# Fitting an antibody to the charged helices of an OmpA-like domain

How do you grip a surface where positive and negative charges sit side by side? That is the problem posed by this OmpA-like domain-containing protein from Alphaproteobacteria. Its largely helical site mixes arginines and aspartates with small hydrophobic patches, and any charge an antibody covers needs a partner to replace the water it loses. Every structure here comes from a model, and every effect on binding is predicted by evaluating those structures, with nothing measured.

Target sequence: MDRRAIVDIIAERLEQILPCYSLGSRARWSDKCNSGLAVIEALQIEGHTDADGSAFNNMVLSTARANSTFAAMTDREPGLIDHLNFRNQPVISVAGYGEMRPVAPNDSPEDKATNRRMDLRIIMYVPRQTEEIERIREKLSAGLSGEQP

Starting antibody Fv: VH: EVQLQESGPSLVKPSQTLSLTCSVTGDSVFYHEWSWIRKFPGNKLEYMGYIDLDGDTYYHPSLKSRISITRDTSKNQYYLQLNSVTTEDTATYYCARDRLKYWGQGTSVTVSS VL: DIVLTQSPATLSVTPGDSVSLSCRASQSVSINLHWYQQKSHESPRLLIKYASQLVSGIPSRFSGSGSGTDFTLSINSVETEDFGMYFCQQSRVSPLTFGGGTKLEIK

Numbering runs sequentially along each chain. Antibody residues carry a VH or VL label, and unlabelled residues belong to the target. Each candidate is compared with the parent, the best design so far.

## CDR-H2 and the light-chain rim

The first candidate, VH Y58→H + VL Y50→F, leaves predicted binding essentially unchanged. In CDR-H2, VH Y58 packs against R3 and hydrogen bonds to it, whereas histidine makes no lasting contact. In CDR-L2, phenylalanine gives up the hydrogen bond to D8 but still lies against D8, D75 and R76. Neither hydroxyl appears essential, and the starting design remains the parent.

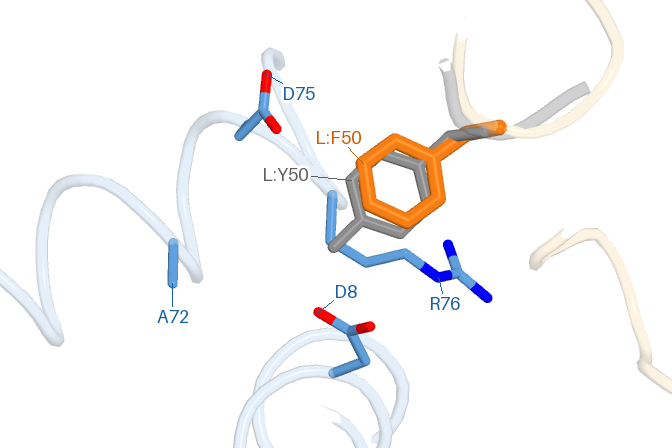
VL Y50→F beside D8, D75 and R76, with the old side chain gray, the new one orange and target residues blue. Here and below, any dashes link polar atoms that lie close in one sampled model; the description keeps to bonds found in a majority of the models.

VH D54→R + VH D98→T ranks far lower. In the parent, VH D54 forms salt bridges with R3 and R65, and VH D98 in CDR-H3 makes a backbone hydrogen bond with R4. The candidate cannot be placed reliably on the target, so its contacts are unknown. Putting an arginine among arginines is a plausible cause, although the threonine may contribute.

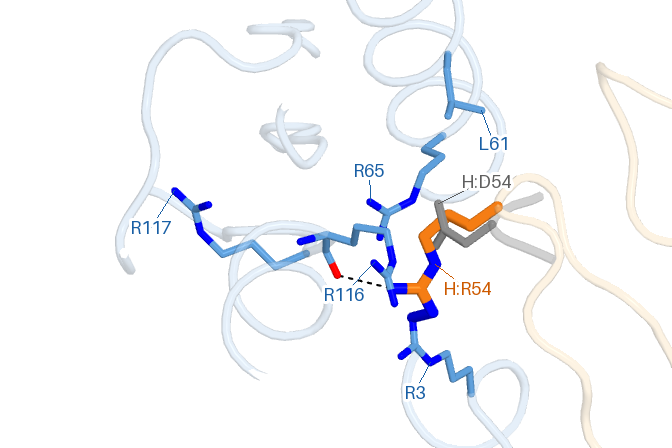
VH D54→R with the target's R3, L61, R65 and R116.

VH S35→P + VL Q53→E underperforms in silico. VL Q53 hydrogen bonds to the backbone of D75 and rests on P78; glutamate loses these contacts and brings a negative charge near D75. VH S35 only grazes R4, but proline could disturb the strand beneath CDR-H1. Either mutation might be responsible.

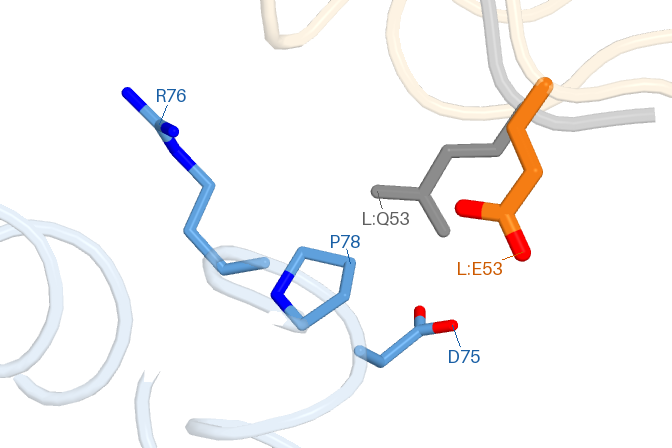
VL Q53→E near D75, R76 and P78.

With VH F30→I + VL K49→Y, the ranking hardly moves. Isoleucine in CDR-H1 loses most of phenylalanine's packing on L61. At VL 49, a framework position, tyrosine still leans on D75 but cannot form lysine's salt bridge. These contacts seem negotiable, though the swaps offer no gain.

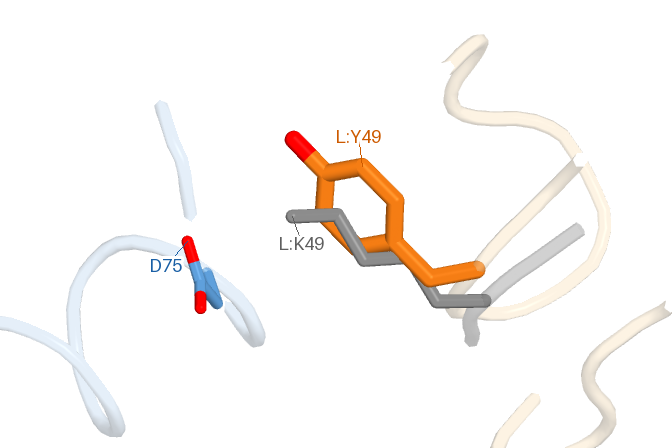
VL K49→Y next to D75.

## CDR-L2 and CDR-L3

VL Q53→R + VL L96→P is predicted to stabilize the complex and becomes the parent. Arginine keeps glutamine's contacts with the D75 backbone and P78 while adding a salt bridge to D75. In CDR-L3, leucine brushes D2 and R4, and proline only brushes D2. The salt bridge is the visible gain, but proline may help by stiffening its loop, and this pair cannot separate the effects.

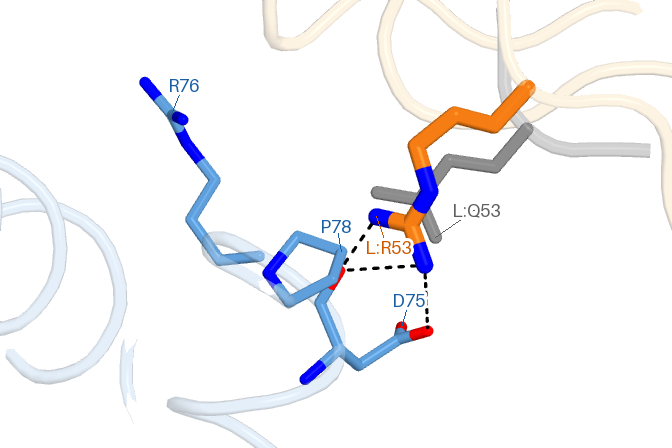
VL Q53→R alongside D75, R76 and P78.

VH Y58→N + VL Y50→W ranks about level with this parent, which is retained. Asparagine hydrogen bonds to D2, where VH Y58 now packs. Tryptophan leaves D8 and R76, lying against D75 and P78 and bonding to the D75 backbone. The whole antibody shifts: VH R99 gains a salt bridge with D75, while VH Y47 and VH Y50 lose hydrogen bonds to R4 and D2, respectively. Gains and losses apparently cancel.

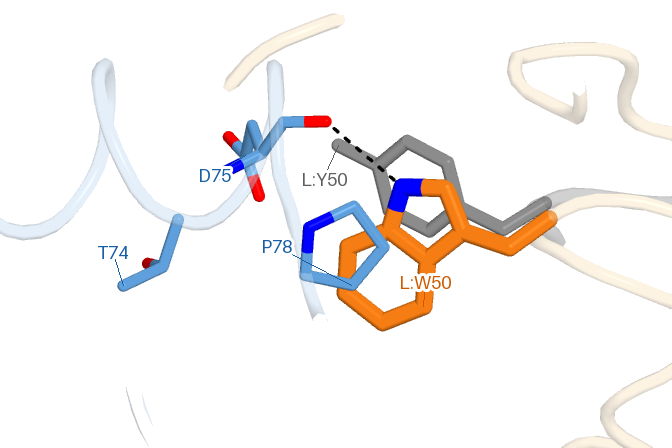
VL Y50→W near T74, D75 and P78, with the old binder laid onto the new pose.

Predicted binding is effectively unchanged by VL S94→G. This CDR-L3 serine makes only glancing contact with D2, so glycine has little to lose. Nearby VL R92 picks up packing on I9, without earning the mutation a place in the parent.

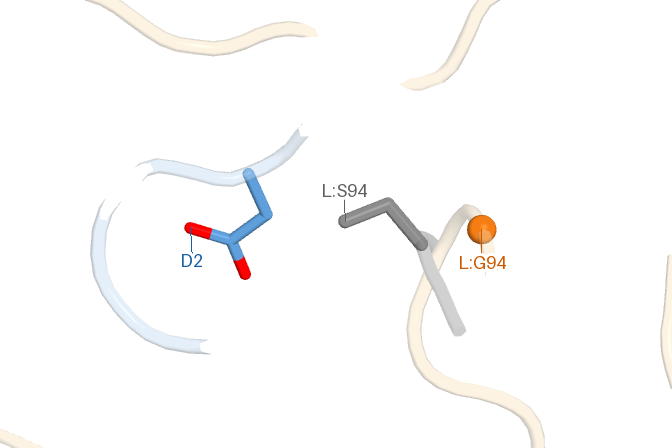
VL S94→G beside D2.

## Around the target's R4

VH E33→D + VL I31→V is predicted to destabilize the complex severely. Both side chains shorten by one carbon. Aspartate in CDR-H1 keeps the salt bridge with R4 but loses the packing against it, and valine in CDR-L1 sits on P78 instead of R76. The pose shifts, breaking the hydrogen bonds from VH Y47 to R4 and from VH Y50 to D2 and the R3 backbone. This candidate alone cannot say which shortening matters.

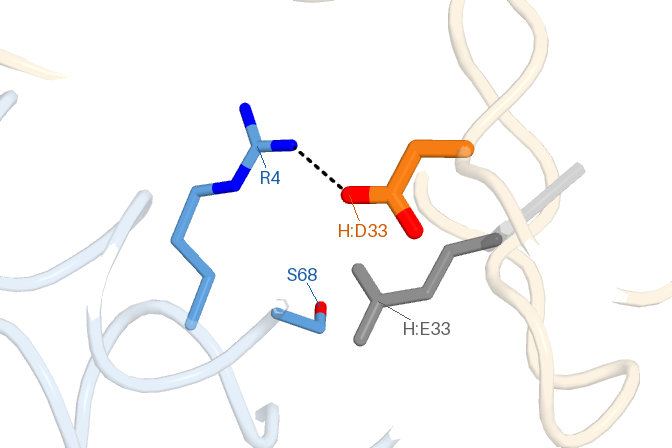
VH E33→D with R4 and S68.

VH R99→Y + VL Y50→N also ranks much lower. In the parent, VH R99 of CDR-H3 packs on R4, bonds to its backbone and forms a salt bridge with D8, while VL Y50 hydrogen bonds to D8. No trustworthy pose emerges for the candidate. Removing a charged partner of D8 together with the aromatic ring beside it is probably too much.

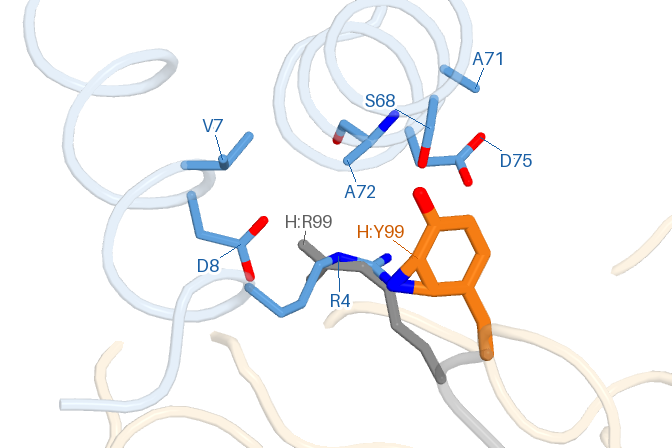
VH R99→Y amid R4, V7, D8 and D75.

For VH Y50→L + VL S30→P, predicted binding is reduced. VH Y50 in CDR-H2 packs on R4 and hydrogen bonds to D2 and the R3 backbone, whereas leucine scarcely reaches R4. Proline in CDR-L1 loses serine's hydrogen bond to E12, and VL N32 lets go of R76. Both mutations strip out polar contacts, so the cost may be shared.

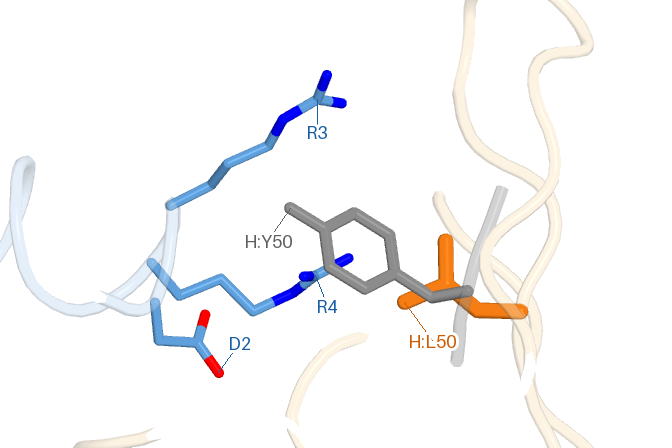
VH Y50→L facing D2, R3 and R4.

## The loops flanking the site

VH S28→D outperforms the parent in silico and is carried forward. Neither serine nor aspartate at this CDR-H1 position holds a steady contact with the target. Elsewhere, VH Y31 loses its packing on V60 and VH R99 its bond to the R4 backbone, so the contacts do not explain the gain. Long-range attraction to the site's arginines is one possibility.

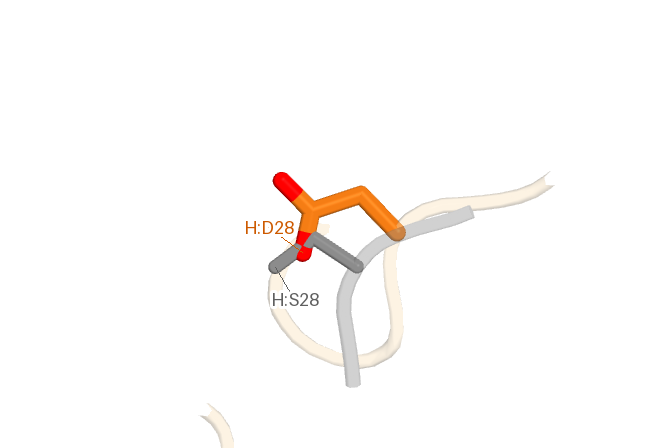
VH S28→D, with no target residue close enough to be drawn.

VL I31→V, now on its own, ranks far below the parent. Valine again trades R76 for P78, and the antibody again shifts. VL N32 finds the backbone of D75 and R76, but across the interface VH E33 stops packing on R4, VH Y47 loses its bond to R4, and VH Y50 releases D2. Isoleucine's extra carbon seems to help hold the whole Fv in register. This mutation could account for the earlier drop with VH E33→D, leaving that aspartate's own effect unknown.

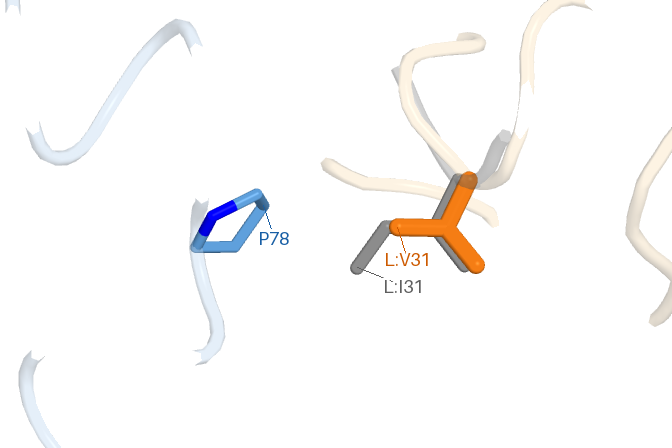
VL I31→V near P78, with the old binder laid onto the new pose.

Predicted binding is improved by VL R53→Q + VL R92→F, which becomes the parent. The restored glutamine gives up the D75 salt bridge and bonds to the R76 backbone. In CDR-L3, VL R92 packs on I9 and pairs with E12, but also sits near the like-charged R76. Phenylalanine instead packs on M1, and its backbone hydrogen bonds to that of D2. Meanwhile VH Y58 packs on R3, VH R99 regains the R4 backbone, and the VH E33 salt bridge to R4 and VH Y50 bond to D2 disappear. Less repulsion and a grip on the N-terminus may explain the gain, though neither mutation is tested alone.

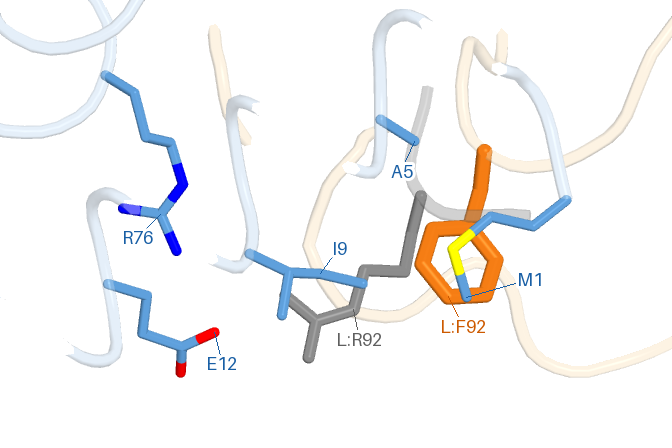
VL R92→F among M1, I9, E12 and R76.

VH D54→E + VL P96→D ranks lower. Glutamate preserves the salt bridge with R65 and the packing on L61, and adds packing on R65. Aspartate at VL 96 replaces a light touch on D2 and R4 with a negative charge close to D2. That repulsion is the likelier cause, although the longer glutamate could carry its own cost.

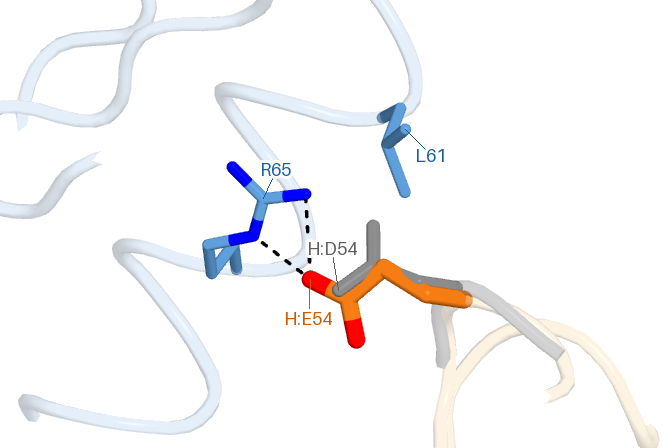
VH D54→E against L61 and R65.

## The interface as a whole

The best design carries VH S28→D + VL R92→F + VL L96→P, with VL 53 back to glutamine. It ranks far above the start, and its interface is modelled with confidence.

Final design: VH: EVQLQESGPSLVKPSQTLSLTCSVTGDDVFYHEWSWIRKFPGNKLEYMGYIDLDGDTYYHPSLKSRISITRDTSKNQYYLQLNSVTTEDTATYYCARDRLKYWGQGTSVTVSS VL: DIVLTQSPATLSVTPGDSVSLSCRASQSVSINLHWYQQKSHESPRLLIKYASQLVSGIPSRFSGSGSGTDFTLSINSVETEDFGMYFCQQSFVSPPTFGGGTKLEIK

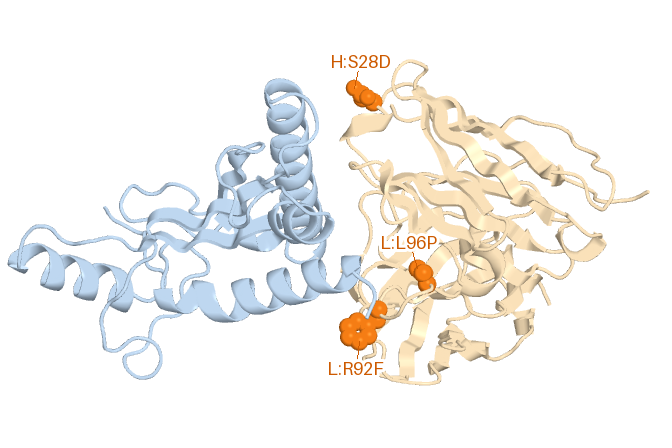
The final complex, with the target pale blue, the binder pale orange and side chains that differ from the start as orange spheres.

The predictions favor matching this site's charges locally. Acidic VH D52 and VH D54 meet R3 and R65, while VH Y47 and VH Y50 hold R4. D8 takes a positive partner in VH R99, with hydrogen bonds from VL N32 and VL Y50. At VL 50, aromatic rings appear interchangeable. The salt bridges from VH E33, VL K49 and VL R53 each look dispensable.

Shape counts too. The clearest preference is for isoleucine over valine at VL 31, against R76. VH F30, VH Y31 and VH L53 cover the hydrophobic patch of V60, L61 and A64. The favored design also has phenylalanine at VL 92 against M1, proline at VL 96 and aspartate at VH 28, though only the last is shown to help by itself.

On the evidence of paired mutations, the predictions discourage a positive charge at VH 54, acids at VL 53 or VL 96 facing the target's aspartates, and removing the polar groups that hold the stretch from D2 to D8 through VH Y50 and VH R99.